Substitutions in a minibinder against a Chloroflexota response regulator

The target is a DNA-binding response regulator from Chloroflexota, or possibly one domain of it.

Target sequence: MAMKILVIEDDPDILEVISLSVRMGLPQAEIVSASLGRRGIEMLRELVPDIALLDLLLPDINGFEVLSEIRSFSNVPVIIITVKGDEMDRVRGLELGADDYIVKPFSHMELVARLRTVLRRAKAAETMLPATLERGGLWINFRSQEVKVHGREVNLTPTQYKLLCELATNSGRTLSQKALVERVWGEEFLNDANVVKVHMHRLRRKIGDNPKNPHTIITVPGKGYKFRAPE

Starting binder sequence: MSDEEIERLEQAFGDMLEGVHELLMIVLEALEEAERRGDRGARELRRIIRVLRRFEIAILRILVRLQEEEERRERR

Predicted complex (target, then binder):
Amino acid sequence: MAMKILVIEDDPDILEVISLSVRMGLPQAEIVSASLGRRGIEMLRELVPDIALLDLLLPDINGFEVLSEIRSFSNVPVIIITVKGDEMDRVRGLELGADDYIVKPFSHMELVARLRTVLRRAKAAETMLPATLERGGLWINFRSQEVKVHGREVNLTPTQYKLLCELATNSGRTLSQKALVERVWGEEFLNDANVVKVHMHRLRRKIGDNPKNPHTIITVPGKGYKFRAPE
Amino acid sequence: MSDEEIERLEQAFGDMLEGVHELLMIVLEALEEAERRGDRGARELRRIIRVLRRFEIAILRILVRLQEEEERRERR
């Protein structure tokens, strides 16, 4: 089965640039597209693509609403497309569960590089750890990427999953923000001050860990984050 | 067409594409300013962006064809 990329974009010229860029850099990939946000949600549910590109500026509904709805049922990797100078939209998108962002205008090389990075992270999360790990109420199956908290399945995005895995496999040790950025996103994101904080907040909520009084993932002031060892 | 000619064309069209992308950045910044002011010039800037994006698409199509030709020759 060819890799499937869903593009939710209403501008046909931008869609054509994306299609040509993918053909150059990911020639085995198939693009499927929707020009409306609601249709994009339907297609994502029906086709289960390997990754989605989501333009925040859509004619029918707000792209943030599209992202929120996708995250209510899917952990598919999502890269949002945003405009230059809109730092608040980038932070909001990452907080709502996007795995990365790209700023218009973008080069074909930048688009392909970000697609490859997000796809590589999703695949790598499956292969490097023992088959399962259990800590307190948290259970992780590294082969299936299933996560359960007190027996209840929890749906994490690929980025949230990798962040959890890095912390859980280093239980009891403090990982600096810089180390987490390098391990989860790569060196090119070291200057993005909010990426770990946004994803950590979302992760804590999904595993039932209160960000204001955490019992599982602990912020160590001035040093980083630590996964609490089970009792 | 020779392998050297393909490589030279790829470089030349790649350089053109970088120039088009730089122009798009400049014109998009100008459009943001014109739209903030409600300036009549915003309409013309949008037309220029459309032309530049279509030029970008044309160059990308050429680069895809050159890349596919190069791959075909490597398989022989």
């Amino acid at each position: 089965m060819a890799m499937k990329i869903l593009v939710i974009e209403d501008d046909p010229d931008i869609l054509e640039v994306i299609s040509l860029s993918v053909r150059m850099g990911l020639p085995q990939a198939e693009i499927v597209s929707a020009s409306l946000g609601r249709r994009g949600i339907e297609m994502l549910r029906e086709l289960v693509p390997d990754i989605a590109l989501l333009d925040l500026l859509l004619p029918d509904i707000n792209g943030f609403e599209v992202l929120s709805e996708i995250r209510s049922f899917s952990n598919v990797p999502v890269i949002i497309i945003t405009v230059k100078g809109d730092e608040m939209d980038r932070v909001r998108g990452l907080e709502l569960g996007a795995d990365d962002y790209i700023v218009k205008p973008f080069s074909h090389m930048e688009l392909v590089a970000r697609l490859r990075t997000v796809l590589r992270r999703a695949k790598a999360a499956e292969t490097m750890l023992p088959a399962t790990l259990e800590r307190g109420g948290l259970w992780i199956n590294f082969r299936s990427q299933e996560v359960k908290v007190h027996g209840r399945e929890v749906n994490l995005t690929p980025t949230q999953y990798k962040l959890l895995c890095e912390l859980a496999t280093n239980s009891g040790r403090t990982l600096s923000q810089k180390a987490l950025v390098e391990r989860v996103w790569g060196e090119e994101f070291l200057n993005d001050a909010n990426v770990v904080k946004v994803h950590m907040h979302r992760l804590r909520r999904k595993i039932g860990d209160n960000p204001k009084n955490p019992h599982t993932i602990i912020t160590v002031p001035g040093k980083g984050y630590k996964f609490r060892a089970p009792e | 067409m020779s392998d050297e000619e393909i490589e030279r064309l790829e470089q030349a069209f790649g350089d053109m594409l970088e120039g088009v992308h730089e122009l798009l950045m400049i014109v998009l910044e100008a459009l943001e300013e014109a739209e903030r002011r409600g300036d009549r010039g915003a309409r013309e800037l949008r037309r220029i962006i459309r032309v530049l994006r279509r030029f970008e698409i044309a160059i990308l199509r050429i680069l895809v064809r050159l890349q596919e030709e190069e791959e075909r020759r490597e398989r022989r």

All structures and binding effects described here are computed predictions, not measurements.

When L28M, V64S and Q67L are introduced into helices 1 and 2 of the starting binder, the complex is predicted to be weaker. Met28 keeps the contact leucine makes with target Pro105 and also reaches Lys104. Ser64 only grazes target Arg23 and Met24, against which valine packs. Leu67 still touches Met24, but without glutamine's amide it cannot hydrogen bond to that residue's backbone. Binder Arg53 also shifts from target Asp11 and Ile14 to Asp13. Any of these changes could contribute, and the starting design remains the baseline.

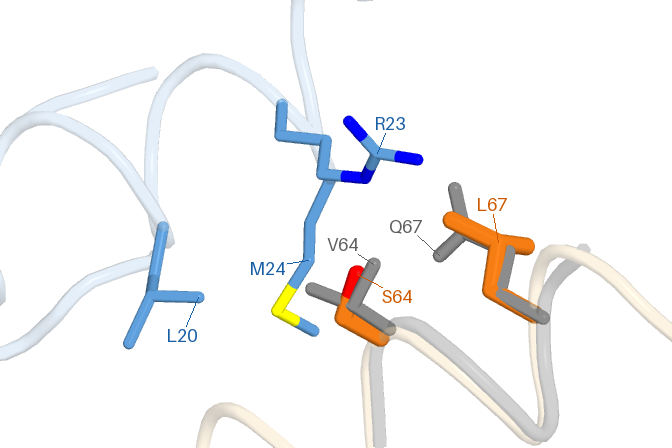
V64S and Q67L beside target Leu20, Arg23 and Met24, with old side chains in gray, new ones in orange and target residues in blue. Each close-up shows one of several predicted models, with close polar atoms joined by dashes; the text counts only contacts that most of the models share.

What E29L produces in the model is essentially unaltered binding. On binder helix 1, Glu29 forms a salt bridge with Lys84 in a target loop, whereas leucine simply rests against the lysine. Either the charge pair is worth little, as is common for exposed salt bridges, or the nonpolar contact makes up for it. The baseline keeps Glu29.

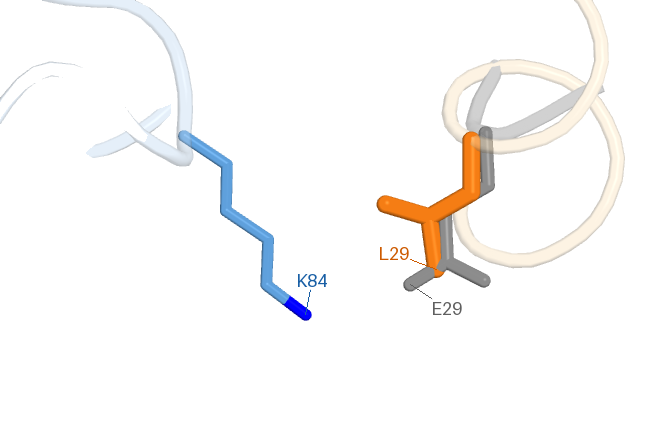
E29L beside target Lys84.

I57K is predicted to strongly disfavor complex formation. In the baseline, Ile57 on helix 2 lies against Asp13, Glu16 and Val17 of a target helix. The variant cannot be placed on the target with confidence, so its contacts are unknown. Despite the two acidic neighbors, the site probably suits a compact hydrophobic side chain that covers Val17, and lysine would pay a price for burying its charge there. Ile57 stays.

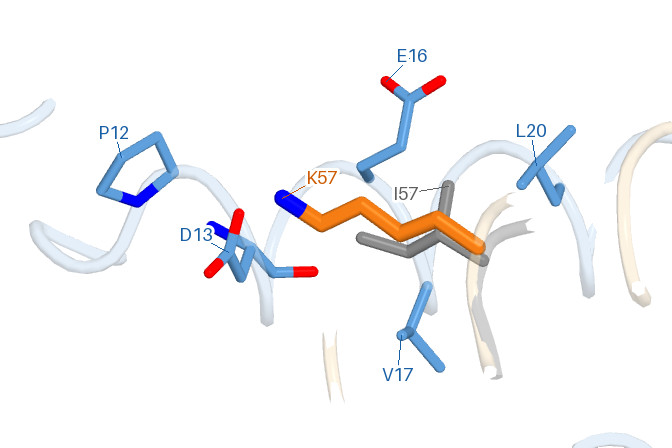
I57K laid onto the baseline pose, with target Pro12, Asp13, Glu16, Val17 and Leu20.

When R53E is introduced, the modelled complex is weaker. Arg53 on helix 2 pairs with target Asp11 and packs against Ile14, while glutamate finds no lasting partner. Binder Glu56 also loses its contact with target Val17. A negative charge near the target's Asp11 and Asp13 is plausibly repelled, and it leaves Ile14 less covered. The baseline is unchanged.

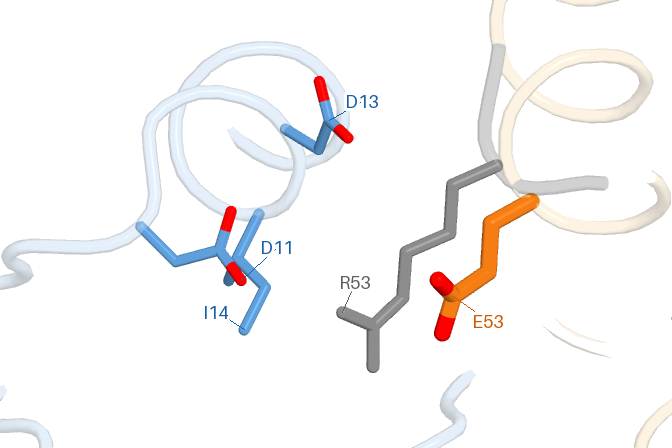
R53E near target Asp11, Asp13 and Ile14.

What E56D, L60I and R61Q together produce is much weaker predicted binding, with no reliable placement of the binder. All three lie on helix 2. In the baseline, Glu56 touches target Val17, Leu60 sits against Val17, Leu20 and His108, and Arg61 lies along Leu20 while pairing with Glu16. Aspartate has less reach, isoleucine branches closer to the backbone, and glutamine lacks the charge. Each could loosen this central patch, but their effects cannot be separated, and none is kept.

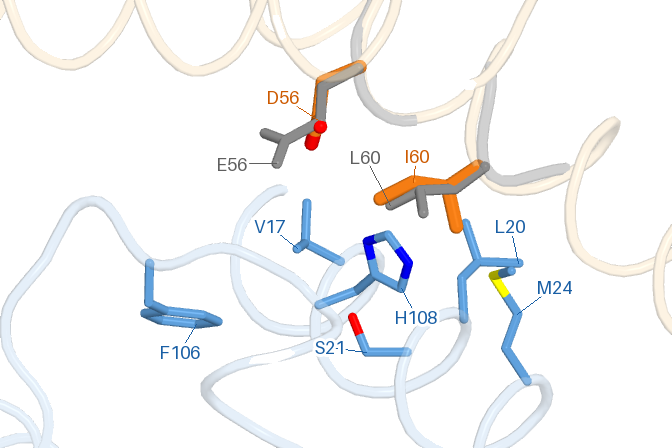
L60I and E56D laid onto the baseline pose, with target Val17, Leu20, Ser21, Met24, Phe106 and His108.

E68Q likely leaves complex formation unaffected, according to the prediction. Glu68, toward the far end of helix 2, forms a salt bridge with target Arg23, and the neutral glutamine makes no persistent contact. This peripheral charge pair appears to add little, perhaps because water competes well for both partners. With no gain, the baseline retains Glu68.

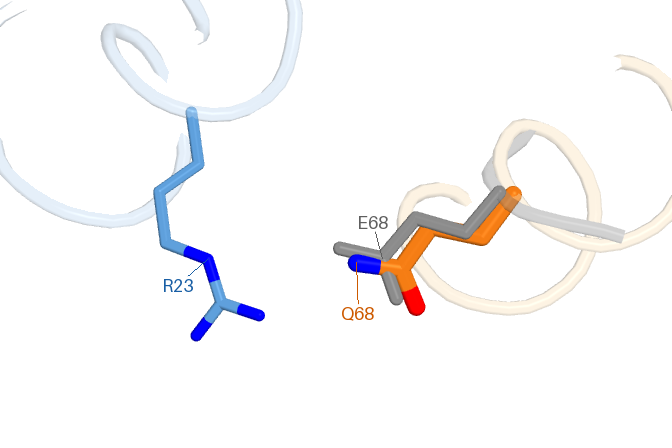
E68Q near target Arg23.

When E56K, R61K and V64A are introduced, the predicted complex is about as tight as the baseline. Lys56 trades glutamate's contact with target Val17 for a hydrogen bond to the backbone of Phe106. Lys61 does what arginine does, pairing with target Glu16 and lying along Leu20. The smaller Ala64 keeps target Met24 but lets go of Arg23, and binder Arg53 slips off target Ile14. These changes may each be minor or may offset one another. They are not carried forward.

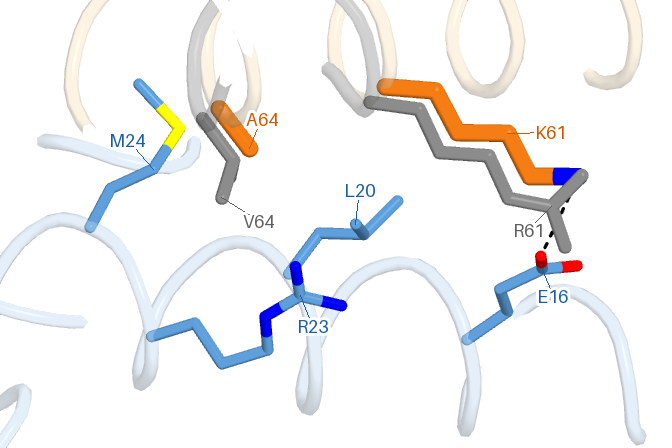
V64A and R61K with target Glu16, Leu20, Arg23 and Met24.

What E32Q, R40P and R53Y produce is tighter predicted binding. On helix 1, Glu32 only brushes target Lys84, whereas Gln32 hydrogen bonds to its backbone. Position 40, on helix 2, has no stable target contact as either arginine or proline. Tyr53 gives up arginine's salt bridge to target Asp11 but still packs on Ile14, and binder Arg50 now pairs with both Asp11 and Asp13. An aromatic ring on the hydrophobic residue, with a nearby arginine serving the acids, is a plausible division of labor, although no single substitution can be credited. This variant becomes the baseline.

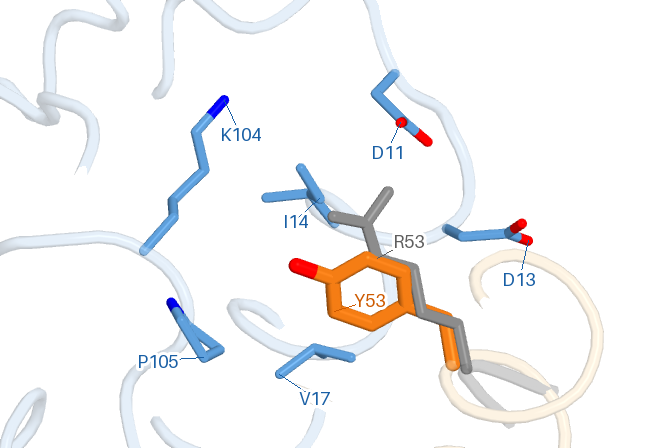
R53Y among target Asp11, Asp13, Ile14, Val17, Lys104 and Pro105.

Y53T, Q67I and E68W, all on helix 2, are predicted to strongly disfavor complex formation. The short Thr53 touches target Asp13 instead of Ile14, and binder Arg50 loses its salt bridges. Ile67 stays against target Met24 without the backbone hydrogen bond, and Trp68 hardly meets Arg23. Binder His21 picks up a contact with target Ser107. Since the salt bridge at 68 proves dispensable in E68Q, the changes around 53 and 67 are likelier causes, though tryptophan's bulk could carry its own cost. The baseline stands.

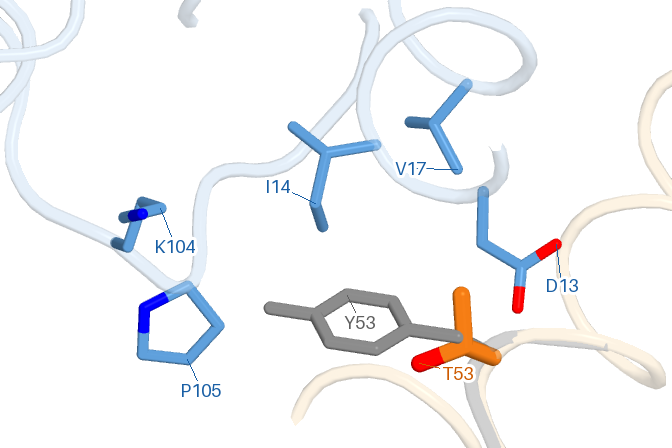
Y53T with target Asp13, Ile14, Val17, Lys104 and Pro105.

When L24W is introduced, the complex is computed to be weaker. Leucine and tryptophan at this helix 1 position both pack against target Pro105, so the larger ring gains no new partner. Meanwhile, binder His21, one helical turn away, loses contact with target Phe106. The indole may crowd its neighbor and disturb the fit against this loop. Leu24 is retained.

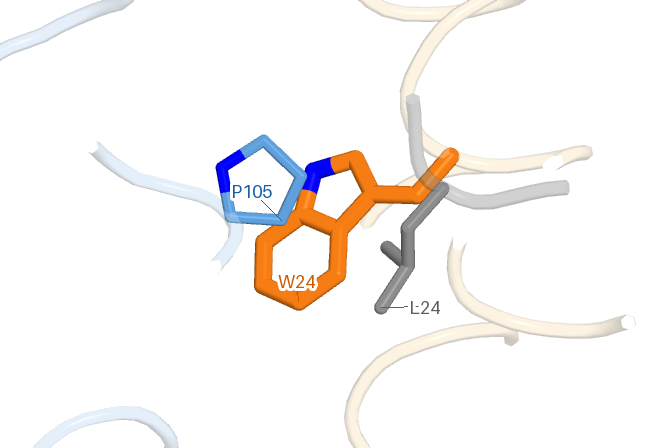
L24W against target Pro105.

What H21F produces is tighter binding in the model. His21 on helix 1 packs against target Pro105 and Phe106 and hydrogen bonds to the Pro105 backbone. Phenylalanine cannot make that bond, but it keeps the packing and extends it to Ser107. Proline and phenylalanine are both good partners for an aromatic ring, and a nonpolar ring is cheaper to take out of water than histidine, which probably outweighs the lost bond. Here the gain belongs to a single substitution, and Phe21 joins the baseline.

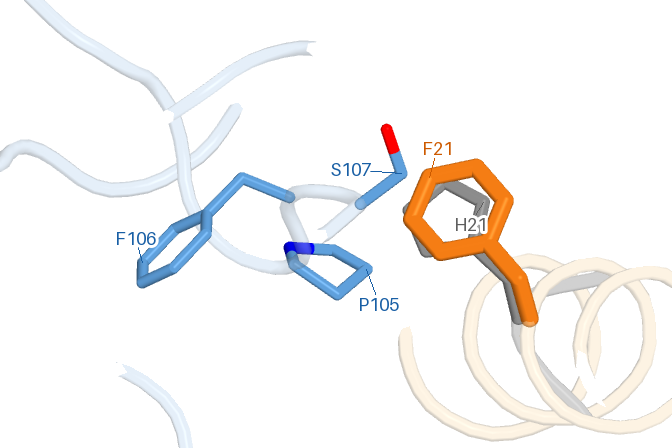
H21F against target Pro105, Phe106 and Ser107.

L24V, R50W and E56V are expected to strongly disfavor complex formation. Val24 still reaches target Pro105. On helix 2, Trp50 only skims target Asp13 in place of arginine's salt bridges to Asp11 and Asp13, and Val56 loses glutamate's contact with Val17. New contacts from binder Tyr53 to target Val17 and from binder Val64 to target Leu20 do not compensate. A bulky neutral ring seems a poor match for the acidic patch, but the two valines, which favor helix less than the residues they replace, may share responsibility. None is adopted.

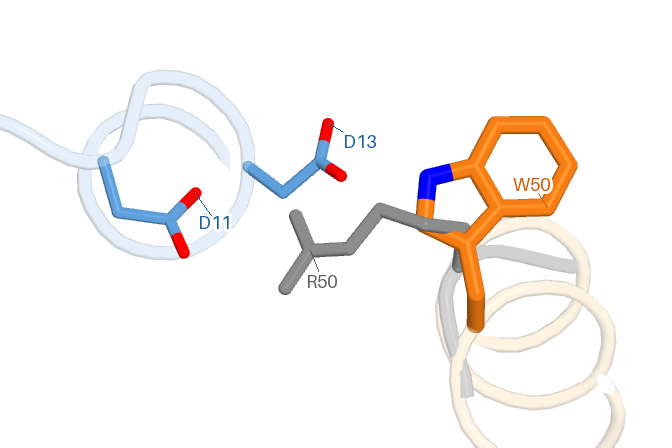
R50W near target Asp11 and Asp13.

When R54K is introduced, the modelled complex is about the same in strength. Lysine at this helix 2 position reproduces arginine's packing and salt bridge with target Asp13, suggesting that either long, positive side chain serves. Binder Tyr53 gains a contact with Asp13, and binder Gln32 loses its hydrogen bond to target Lys84, so that bond may not be essential. The baseline keeps Arg54.

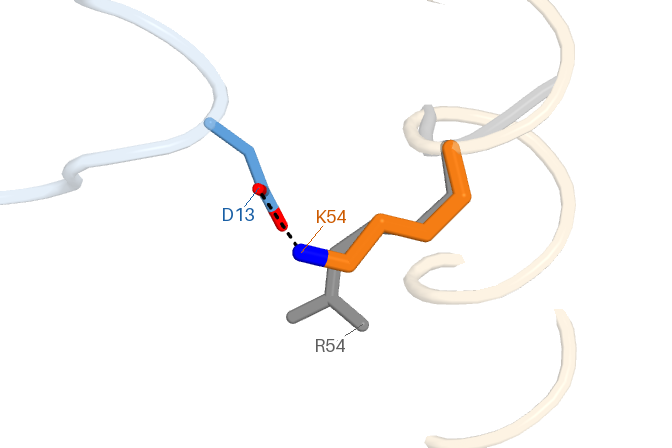
R54K beside target Asp13.

What E29D produces is no appreciable change in predicted binding. In the current baseline, Glu29 makes only glancing contact with target Lys84, and the shorter aspartate forms a salt bridge with it. Gaining this pair matters as little as losing it does in E29L, which suggests that position 29 is a tolerant edge of the interface. Glu29 stays.

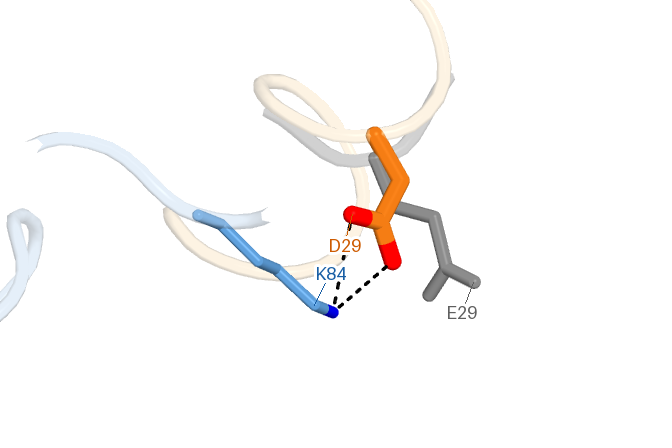
E29D beside target Lys84.

M25V, R50K and E68Q together likely leave predicted complex formation unaffected. On helix 1, Val25 largely withdraws from target Pro105, which methionine packs against. Lys50 gives up the salt bridges to target Asp11 and Asp13, and Gln68 gives up the one to Arg23. The contacts alone do not explain why so much can be shed. Lysine may preserve a general attraction to the acidic patch, but Arg50's specific pairings appear less necessary than the earlier variants might imply. The baseline is unchanged.

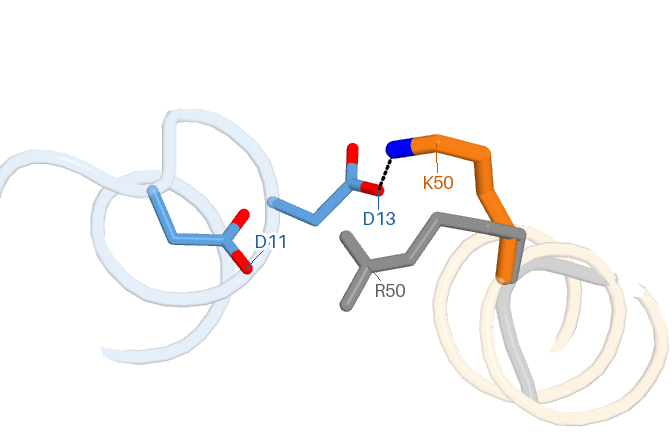
R50K near target Asp11 and Asp13.

When R50K, R54S and L60F are introduced on helix 2, the complex is predicted to be much weaker. Lys50 pairs with target Asp13 but not Asp11, and Ser54 loses Asp13 altogether. Phe60 keeps target Leu20 and His108 but exchanges Val17 for Met24, while binder Leu24 comes away from target Pro105. R50K is tolerated in the previous variant, so suspicion falls on the missing charge at 54, on a ring too large for the leucine site at 60, or on both. The set is dropped.

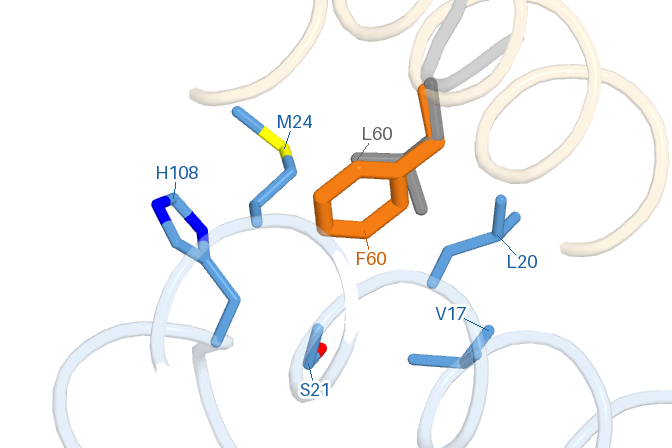
L60F with target Val17, Leu20, Ser21, Met24 and His108, showing the baseline binder laid onto the variant's pose.

What F21I, L24A and Y53F produce is much weaker computed binding. Ile21 holds only target Ser107, losing the ring's contacts with Pro105 and Phe106. Ala24 still touches Pro105, though with a much smaller side chain. Phe53, lacking tyrosine's hydroxyl, only brushes target Asp13, Ile14 and Pro105 instead of settling on Ile14. Thinner packing on the target loop fits the benefit seen with H21F, but the changes at 24 and 53 may also count. The baseline is retained.

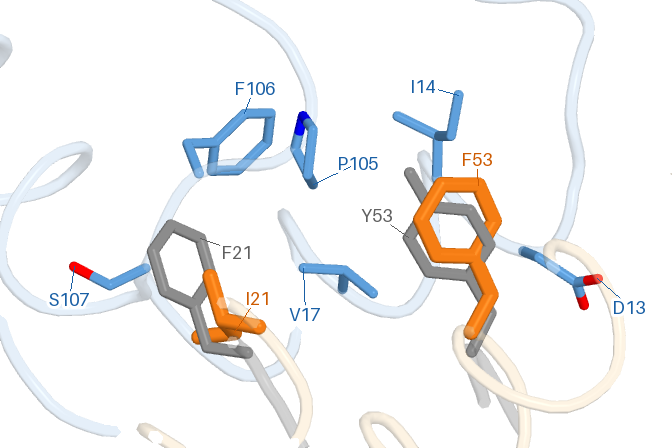
F21I and Y53F with target Asp13, Ile14, Val17, Pro105, Phe106 and Ser107.

L24I, R61L and L63F are predicted to disfavor complex formation. Ile24 keeps target Pro105, but neighboring binder Met25 loses it. On helix 2, Leu61 still packs against target Leu20 yet cannot pair with Glu16, and Phe63 meets Met24 just as leucine does. The lost charge is a reasonable suspect, since the variant carrying Lys61 keeps that salt bridge and fares as well as its baseline. Altered shape at 24 or 63 could also contribute, and none of the three is kept.

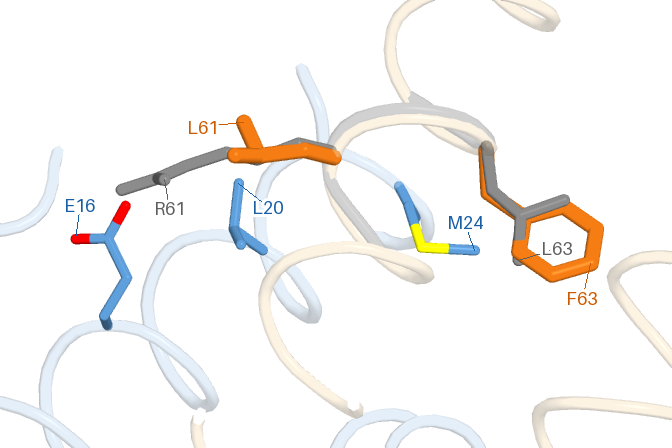
R61L and L63F with target Glu16, Leu20 and Met24.

The best design overall is the last baseline, carrying H21F, E32Q, R40P and R53Y. It is predicted to bind far better than the starting design, with a confidently modelled interface.

Final binder sequence: MSDEEIERLEQAFGDMLEGVFELLMIVLEALQEAERRGDPGARELRRIIRVLYRFEIAILRILVRLQEEEERRERR

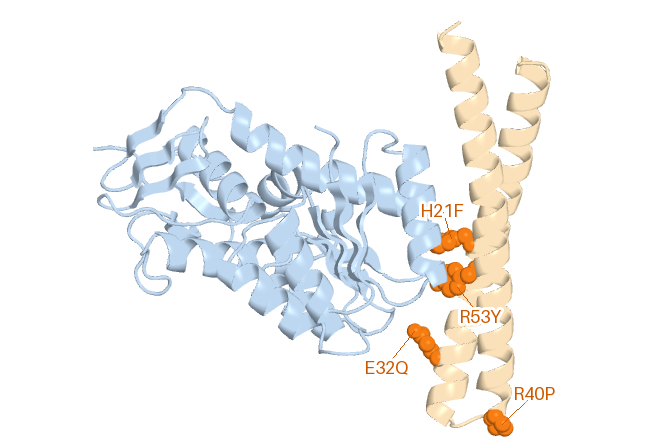
The whole final complex, with the target in pale blue, the binder in pale orange and side chains that differ from the start as orange spheres.

The predictions favor a binder that covers two neighboring target surfaces with well-fitted nonpolar side chains. Against the loop around target Pro105 and Phe106, helix 1 does best with phenylalanine at 21, supported by leucines at 24 and 28, while Leu17 meets target His108. Against the target helix bearing Ile14, Val17, Leu20 and Met24, helix 2 does best with Ile57 and Leu60 at the center, flanked by Tyr53, Leu63 and Val64. Gln67 adds a hydrogen bond to the target Met24 backbone. Apart from positions 21, 24 and 57, these nonpolar preferences rest largely on combined substitutions or on contacts alone.

Around that core, the predictions favor positive side chains at binder positions 50, 54 and 61, facing target Asp11, Asp13 and Glu16, with lysine tolerated in place of arginine. Salt bridges from binder positions 29 and 68 to target Lys84 and Arg23 appear optional. The clearest things to avoid are lysine at 57, glutamate at 53 and tryptophan at 24. More tentatively, the predictions also argue against reshaping Leu60, shrinking the residues at 21, 24 or 53, replacing Gln67 with a nonpolar residue, or removing positive charge opposite the target's acidic patch.